A binder for GABA type A receptor associated protein like 1 has to engage a chemically mixed surface. An exposed strand edge offers backbone hydrogen bonds, nonpolar side chains lie beside it, and lysines and arginines crowd around them. Every structure and binding effect described here is a computational prediction, not a measurement.

Target sequence: LRSIMKFQYKEDHPFEYRKKEGEKIRKKYPDRVPVIVEKAPKARVPDLDKRKYLVPSDLTVGQFYFLIRKRIHLRPEDALFFFVNNTIPPTSATMGQLYEDNHEEDYFLYVAYSDESVYGK

Starting binder, a 94-residue minibinder: GYWALEELSLEEEPNGKVRIVIKFESDKGKVFFLPQTLDKNSKKYKRLIKLLKNTGLLNEDGKVKVVLTEKQFKKFKKELEKILGKPIEIYDDQ

A model of the two together, with the target as the first chain:
């Protein structure tokens, strides 16, 4: 059984509110995808100051990875991993591809980050 | 390349003017930085607000991090320069 990934954004906002917002964003900006980014439980890395990101569909996962590293001020030697549905996404994928394959019913893509290669450890 | 919005502020002054700051940083170490003051009731300000909304830079609570492609940023910059009637320089990040 897969571990359930936990996102504070879902606790703070009811499903219908999130779905309405996600649909609105996708309709208004079809070349961009809305992404929620949060620190994984027990991760020993800084929190982000913002959870919601609107990024171009053709941005690669690798480029998004570097954006997040910069925002949390990691040193080059510090490890960072992304998790989408408990899986580390390939860096060569675009955020658009990742979104289409993994967005939730509220039309957001949920990404967790951690210094560990296993979610929640 | 890509450009991330780092700062967007619209601060009203008592004299009916708005102090505007727009800052982007690219993934290649370039910085776009625009400090500008405009009359709140001016055509330029109204056009600027429309451009910011259409580009997706204004959000309801300021909690959304916006990233633009090079193409989107160039289009934004070109339209902004047209509104302001002046070129806006790009700097190297130190």
């Amino acid at each position: 059984l897969r571990s359930i990934m936990k996102f504070q954004y879902k606790e703070d906002h009811p499903f219908e509110y999130r779905k309405k917002e996600g649909e609105k964003i996708r309709k208004k900006y079809p070349d961009r995808v809305p992404v929620i980014v949060e620190k994984a439980p027990k991760a020993r890395v800084p929190d982000l100051d913002k959870r919601k990101y609107l990024v171009p569909s053709d941005l690669t996962v690798g480029q998004f990875y570097f954006l997040i590293r910069k925002r949390i001020h990691l040193r080059p030697e510090d490890a960072l991993f992304f998790f989408v549905n408990n899986t580390i996404p390939p860096t060569s994928a675009t955020m658009g591809q990742l979104y289409e394959d993994n967005h939730e019913e509220d039309y957001f893509l949920y990404v967790a980050y951690s210094d560990e290669s296993v979610y929640g450890k | 390349g890509y450009w991330a919005l780092e700062e967007l502020s619209l601060e009203e002054e008592p004299n009916g003017k708005v102090r505007i700051v727009i800052k982007f940083e690219s993934d290649k170490g370039k910085v776009f930085f625009l400090p500008q003051t405009l009359d709140k009731n001016s055509k330029k300000y109204k056009r600027l607000i429309k451009l910011l909304k259409n580009t997706g830079l204004l959000n309801e609570d300021g909690k959304v991090k916006v990233v633009l492609t090079e193409k989107q940023f160039k289009k934004f910059k070109k339209e902004l320069e047209k509104i302001l009637g002046k070129p806006i320089e790009i700097y190297d990040d130190q």

In the starting model, the binder's fourth strand pairs with the target's strand edge, Lys65 bonding to the backbone of target Lys52 and Leu54, and Val67 to that of Leu54. Binder Tyr2 rests on a neighbouring patch around target Leu59 and Gln63, and salt bridges line the periphery. Each variant is built on the best design so far, the incumbent, and compared with it.

Judged against the incumbent, threonine in place of binder Val67 confers diminished predicted binding. The valine lies against target Val55, Pro56 and Leu67, whereas the variant yields no reliable pose. The two side chains have nearly the same shape, which suggests that a hydroxyl is poorly tolerated in this nonpolar spot.

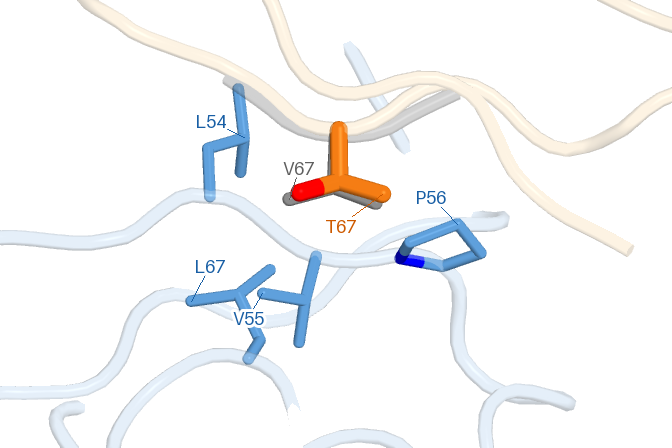
Threonine in place of binder Val67, laid onto the earlier pose beside target Leu54, Val55, Pro56 and Leu67, with the old side chain gray, the new one orange and target residues blue. Throughout, dashed lines are the polar contacts of just the one model drawn; the text counts only contacts that most of the models share.

With methionine in place of binder Thr55, predicted binding is essentially unaffected. This position in the first helix bonds to target Arg32 through its backbone, which methionine does equally well. Binder Lys65 also gains contact with target Lys50, to no evident benefit.

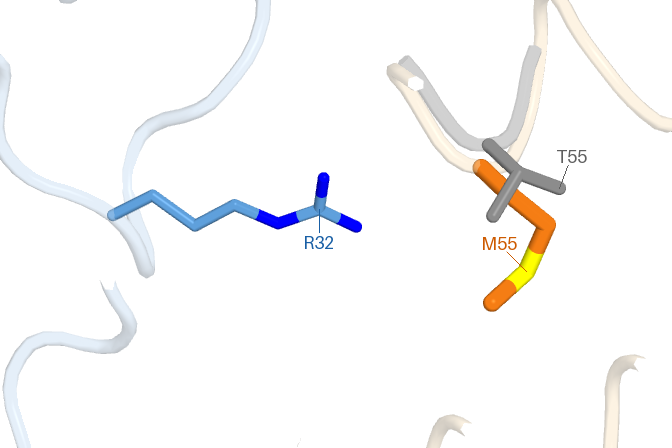
Methionine in place of binder Thr55, with target Arg32.

The variant with isoleucine in place of binder Thr55 is computed to be about on par with the incumbent. The backbone bond to target Arg32 again survives, and binder Gly56 adds one to target Tyr29. Side-chain identity seems to matter little here, and threonine stays.

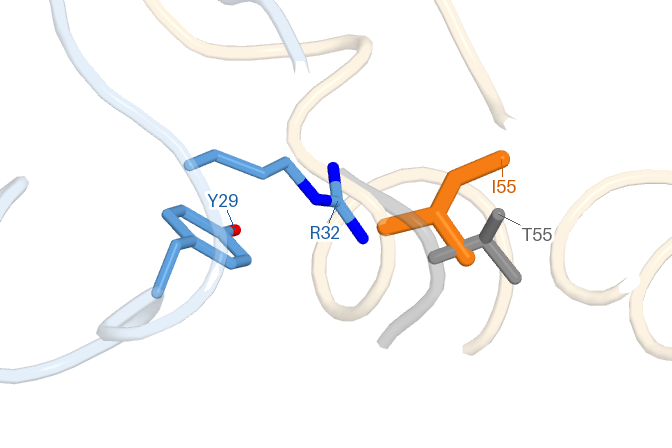
Isoleucine in place of binder Thr55, with target Tyr29 and Arg32.

Applied to this binder, glutamine in place of Leu68 is predicted to be detrimental. The leucine only grazes target Arg32 and Pro56, yet without it the complex cannot be modelled with confidence. So little contact does not explain the loss, although leucine may help hold the fourth strand within the binder's own fold.

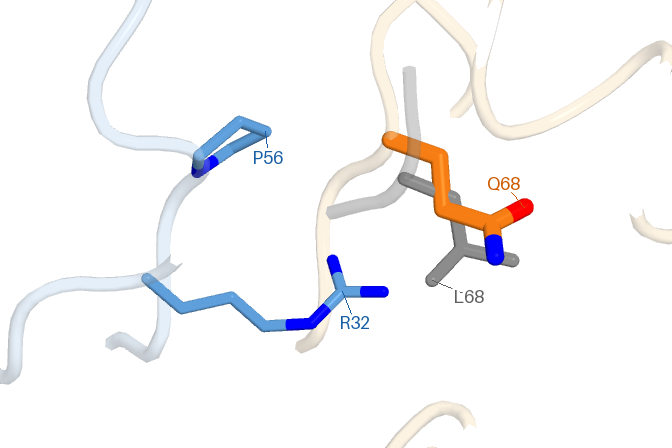
Glutamine in place of binder Leu68, with target Arg32 and Pro56.

Relative to the incumbent, tryptophan in place of binder Val64 confers improved predicted binding. From the loop preceding the fourth strand, valine touches only target Lys52 and Tyr53. The indole keeps these contacts and reaches Glu21, Ile25, Pro34, Leu54 and Phe108, apparently filling a largely hydrophobic pocket that valine leaves vacant. Binder Tyr2 meanwhile trades target Gln63 for Phe66. This variant becomes the incumbent.

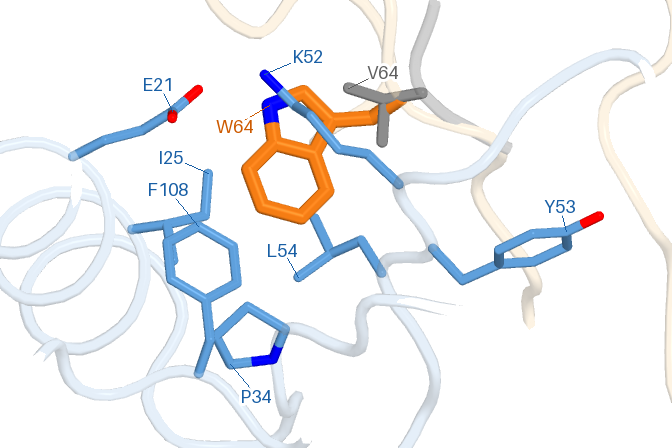
Tryptophan in place of binder Val64, among target Glu21, Ile25, Pro34, Lys52, Tyr53, Leu54 and Phe108.

With leucine in place of binder Lys65, predicted binding improves greatly. Both residues make the strand-pairing bonds and lie against target Tyr53 and Arg71, but lysine brings a positive charge close to that arginine. Leucine probably gains by removing the repulsion while presenting a nonpolar surface to the tyrosine ring. Elsewhere, binder Tyr2 regains target Gln63 and binder Val67 loses touch with target Leu67. Leu65 is carried forward alongside Trp64.

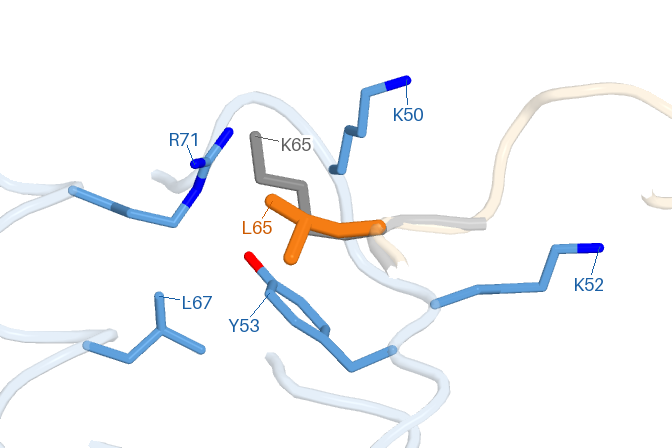
Leucine in place of binder Lys65, with target Lys50, Lys52, Tyr53, Leu67 and Arg71.

The variant with phenylalanine in place of binder Leu57 is likely looser than the incumbent, according to the prediction. Neither residue at this loop position contacts the target consistently. Binder Gly56 gains a hydrogen bond to target Tyr29, while those from binder Tyr2 to target Leu67 and from binder Ser26 to target Lys70 disappear. The effect appears indirect, perhaps because the bulkier ring disturbs the binder's packing.

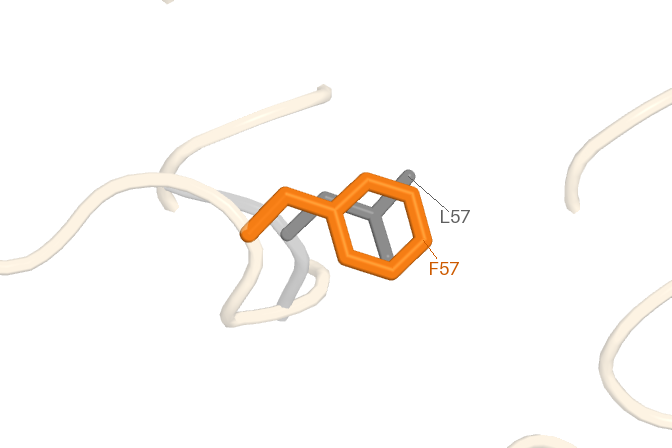
Phenylalanine in place of binder Leu57, with no target residue near enough to draw.

Arginine in place of binder Glu6 is predicted to be roughly neutral for binding. A salt bridge from the first strand to target Arg71 becomes a pairing of like charges, binder Glu25 and Ser26 lose their links to target Lys70, and binder Val67 regains target Leu67. Tolerance of this reversal suggests that the bridge contributes little, possibly because water screens charges at the rim. Glu6 remains.

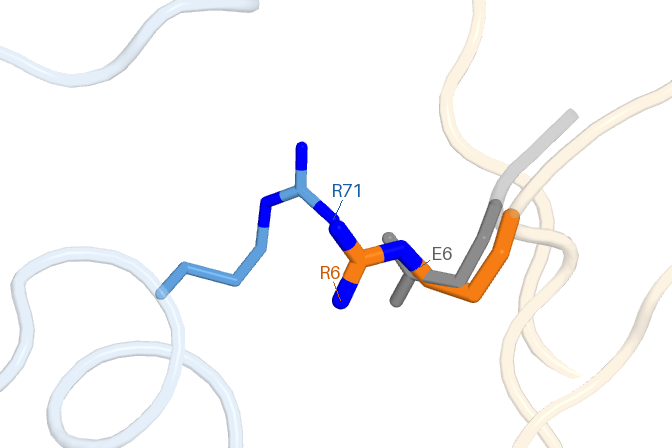
Arginine in place of binder Glu6, with target Arg71.

Judged against the incumbent, a variant with tyrosine in place of binder Glu6, glutamate in place of Gly29, tyrosine in place of Leu65 and tryptophan in place of Val66 shows greatly diminished predicted binding. Tyr6 leans on target Arg71 without a salt bridge, and Glu29 just brushes target Lys70. Tyr65 keeps the strand pairing but exchanges target Arg71 for Lys50. Trp66 presses against target Tyr29, Arg32 and Leu54, where valine made little contact. Despite other gains, including a bridge from binder Asp61 to target Lys24, binder Tyr2 loses its hold on target Phe66 and Leu67. Adjacent large rings may shift the binder's seating, but no single substitution can be blamed.

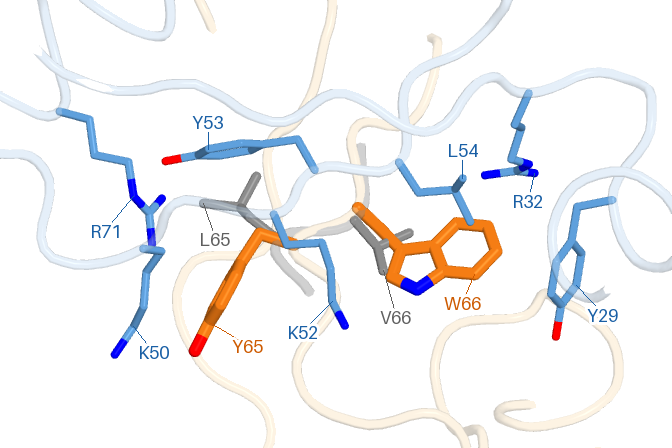
Tyrosine in place of binder Leu65 and tryptophan in place of Val66, with target Tyr29, Arg32, Lys50, Lys52, Tyr53, Leu54 and Arg71.

With aspartate in place of binder Leu65, predicted binding suffers. Aspartate preserves the strand pairing, touches target Lys50 and Tyr53, and forms a salt bridge with Arg71, while binder Tyr2 loses its contact with target Phe66 and its bond to target Leu67. Since both lysine and aspartate fare worse than leucine, the position seems to favor nonpolar packing over either charge. The cost of stripping water from a carboxylate may outweigh the new bridge.

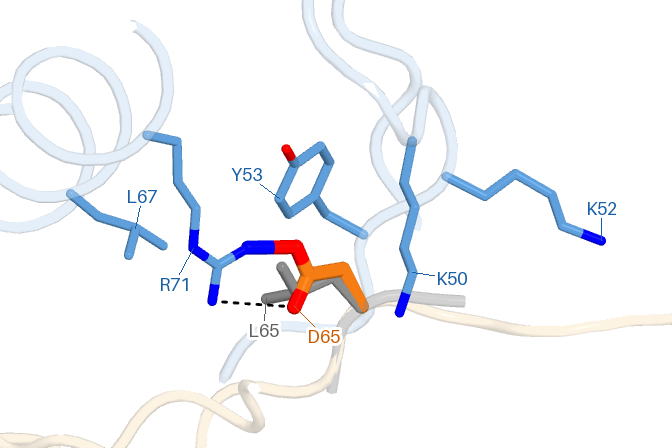
Aspartate in place of binder Leu65, with target Lys50, Lys52, Tyr53, Leu67 and Arg71.

The variant with aspartate in place of binder Glu89 is computed to bind about as well as the incumbent. Neither acid in this loop has a lasting contact with the target. Salt bridges from binder Glu25 to target Lys70 and from binder Glu60 to target Lys24 vanish without apparent cost, again suggesting that peripheral ion pairs matter little. Glu89 is retained.

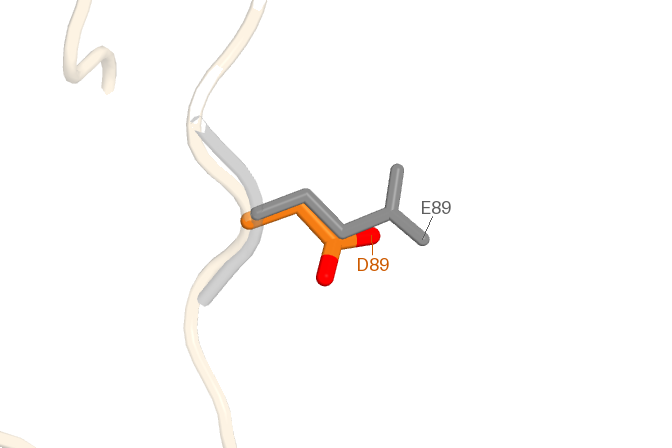
Aspartate in place of binder Glu89, with no target residue within drawing range.

Applied to this binder, alanine in place of Val67 is predicted to weaken binding. The backbone bonding to target Leu54 persists, but the short side chain no longer reaches target Val55 or Pro56, and a new contact between binder Leu65 and target Leu67 does not compensate. Taken with the threonine result, this implies a need for both nonpolar character and sufficient bulk.

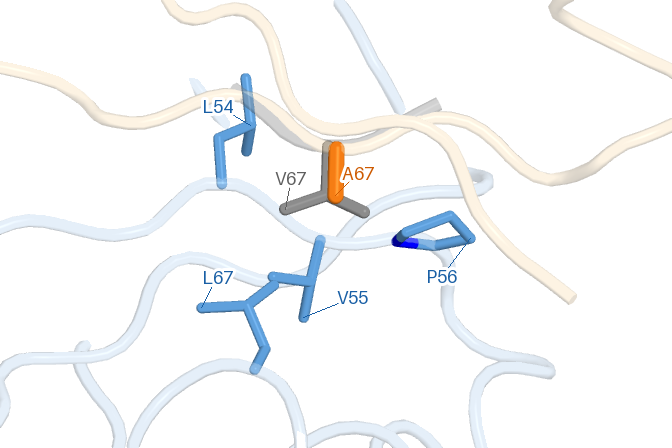
Alanine in place of binder Val67, with target Leu54, Val55, Pro56 and Leu67.

Compared with the incumbent, a variant with asparagine in place of binder Lys53, aspartate in place of Leu58, glutamate in place of Lys63 and serine in place of Thr69 shows improved predicted binding. Asn53 keeps the backbone bond to target Tyr29 and adds a hydrogen bond to Lys28. Glu63 forms a salt bridge with target Lys52, which the former lysine hardly reached. Asp58 makes no persistent contact, and Ser69 rests on target Pro56 as threonine did. Binder Gly62 also gains a backbone bond to target Lys50, while a few peripheral links lapse. Making the binder more negative plausibly suits this basic surface, although the credit cannot be divided. All four substitutions enter the incumbent.

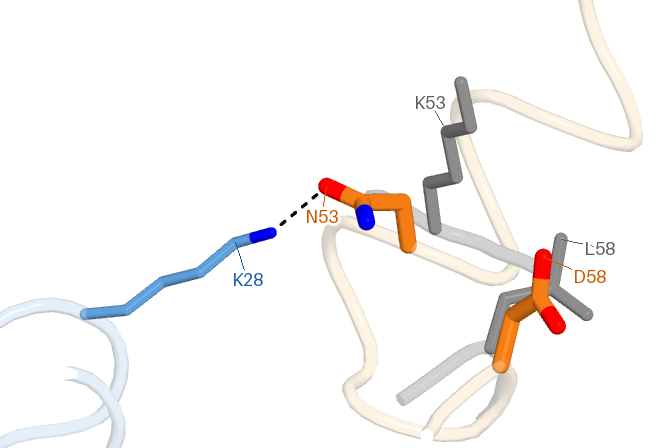
Asparagine in place of binder Lys53 and aspartate in place of Leu58, with target Lys28.

With phenylalanine in place of binder Leu57 on this new background, predicted binding again suffers. The ring now skims target Tyr29. Binder Trp64 gains a hydrogen bond to target Glu21, and binder Asp61 bridges to target Lys52 while approaching the like charge of Glu21. These contacts do not clearly explain the loss, but its recurrence is consistent with a structural role for leucine.

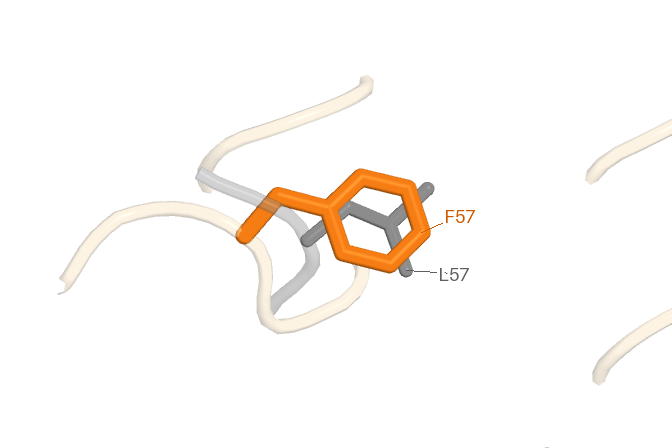
Phenylalanine in place of binder Leu57 on the updated binder, with no target residue close enough to show.

A variant with aspartate in place of binder Glu25, aspartate in place of Asn59, methionine in place of Leu65 and leucine in place of Gln72 is predicted to be about level with the incumbent. Asp25 gives up the bridge to target Lys70, and position 59 still has no regular target partner. Leu72 exchanges a hydrogen bond to target Asp31 for contact with Arg32. Met65 reproduces leucine's contacts, as befits a nonpolar chain of similar size, though offsetting effects cannot be excluded. None of these substitutions is kept.

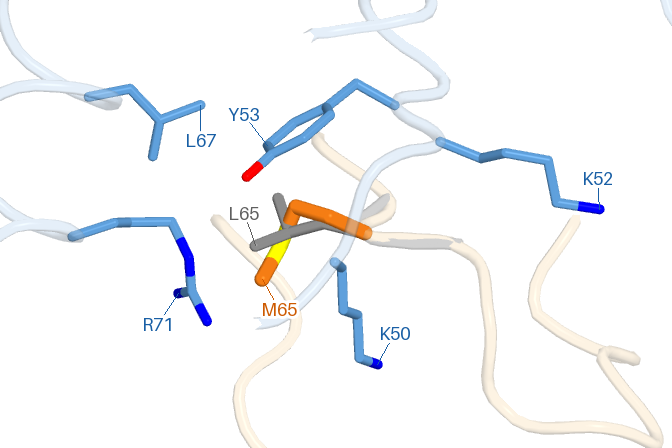
Methionine in place of binder Leu65, with target Lys50, Lys52, Tyr53, Leu67 and Arg71.

Together, alanine in place of binder Asn53, methionine in place of Glu63, phenylalanine in place of Leu65 and glutamine in place of Leu68 are predicted to be strongly detrimental. Ala53 loses the hydrogen bond to target Lys28, and Met63 the bridge to target Lys52. Phe65 keeps the strand pairing and extends its contacts to target Lys50 and Leu67, while Gln68 only grazes target Pro56. Glutamine at 68 is already unfavorable alone, so the loss cannot be assigned to the aromatic ring or to the missing polar bonds.

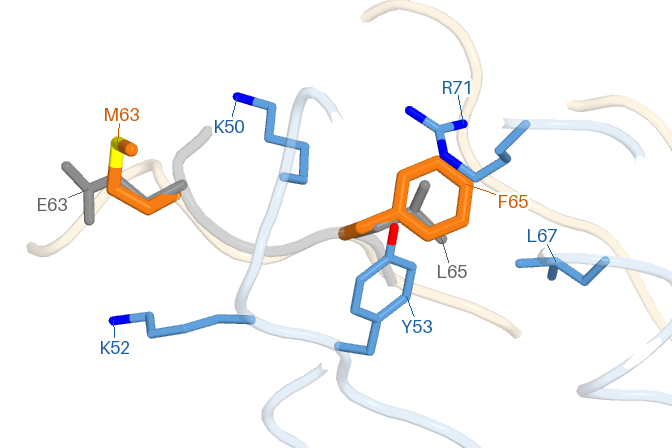
Phenylalanine in place of binder Leu65 and methionine in place of Glu63, with target Lys50, Lys52, Tyr53, Leu67 and Arg71.

Judged against the incumbent, phenylalanine in place of binder Tyr2 confers no appreciable change in predicted binding. Both rings lie against target Leu59, Gln63, Phe66 and Leu67. Only tyrosine's hydrogen bond to the backbone of target Leu67 is lost, so the hydroxyl appears dispensable. Tyr2 stays.

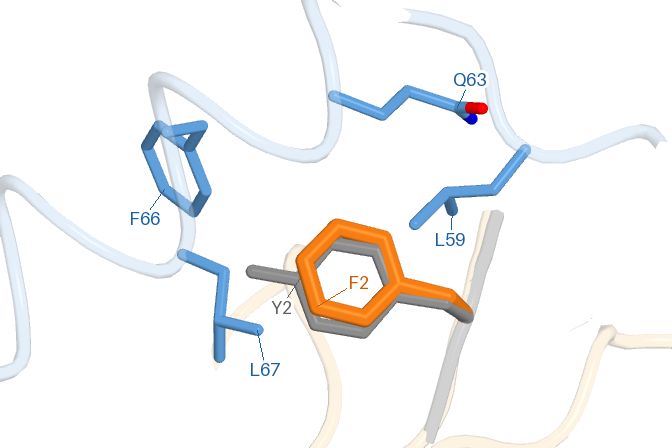
Phenylalanine in place of binder Tyr2, with target Leu59, Gln63, Phe66 and Leu67.

With threonine in place of binder Tyr2, predicted binding declines. The small side chain reaches only target Leu59, leaving Gln63, Phe66 and Leu67. Because phenylalanine is tolerated, the loss probably reflects the missing ring rather than the missing hydrogen bond.

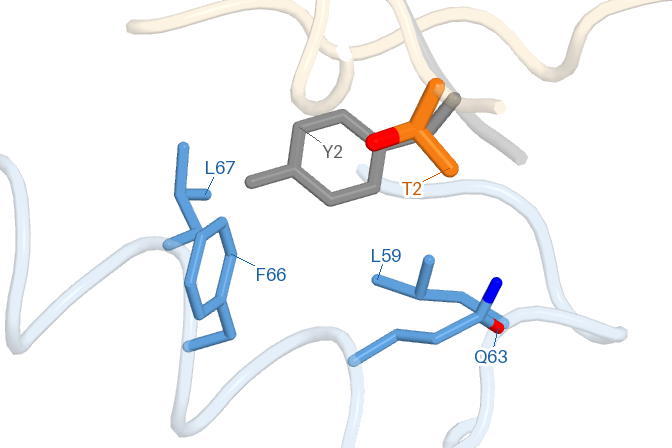
Threonine in place of binder Tyr2, with target Leu59, Gln63, Phe66 and Leu67.

The best design overall carries Asn53, Asp58, Glu63, Trp64, Leu65 and Ser69. Its interface is modelled with confidence, and it is predicted to bind far better than the starting binder.

Final sequence: GYWALEELSLEEEPNGKVRIVIKFESDKGKVFFLPQTLDKNSKKYKRLIKLLNNTGLDNEDGEWLVVLSEKQFKKFKKELEKILGKPIEIYDDQ

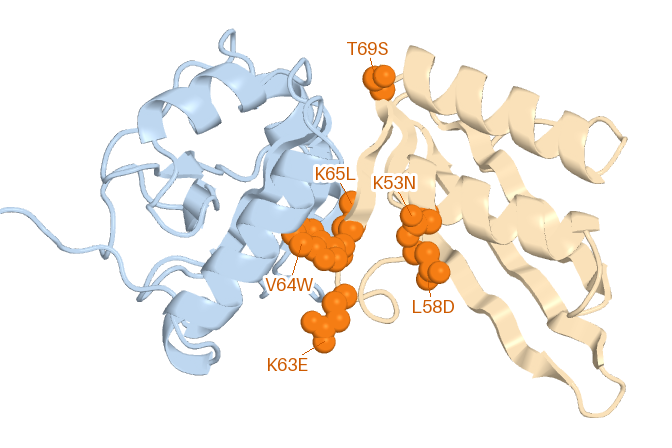
The whole final complex, with the target pale blue, the binder pale orange and side chains that differ from the start as orange spheres.

For this target, the predictions favor a binder strand paired with target Lys52 and Leu54 and anchored by hydrophobic side chains. Binder position 64 is well served by tryptophan, in the pocket lined by target Ile25, Pro34, Leu54 and Phe108. Position 65 prefers a medium-sized nonpolar residue, leucine or possibly methionine, against target Tyr53 and Arg71. Position 67 favors valine against target Val55 and Pro56, and position 2 an aromatic ring against target Leu59, Phe66 and Leu67. Asn53 and Glu63, facing target Lys28 and Lys52, are favored as part of a group, whereas the salt bridges from binder Glu6 and Glu25 appear expendable.

The predictions disfavor either charge at binder position 65, a polar or smaller residue at 67, and loss of the ring at 2. Aromatic residues at 65 and 66 are suspect, though tested only in combinations. Binder Leu57 and Leu68 are best left in place despite making little or no contact with the target.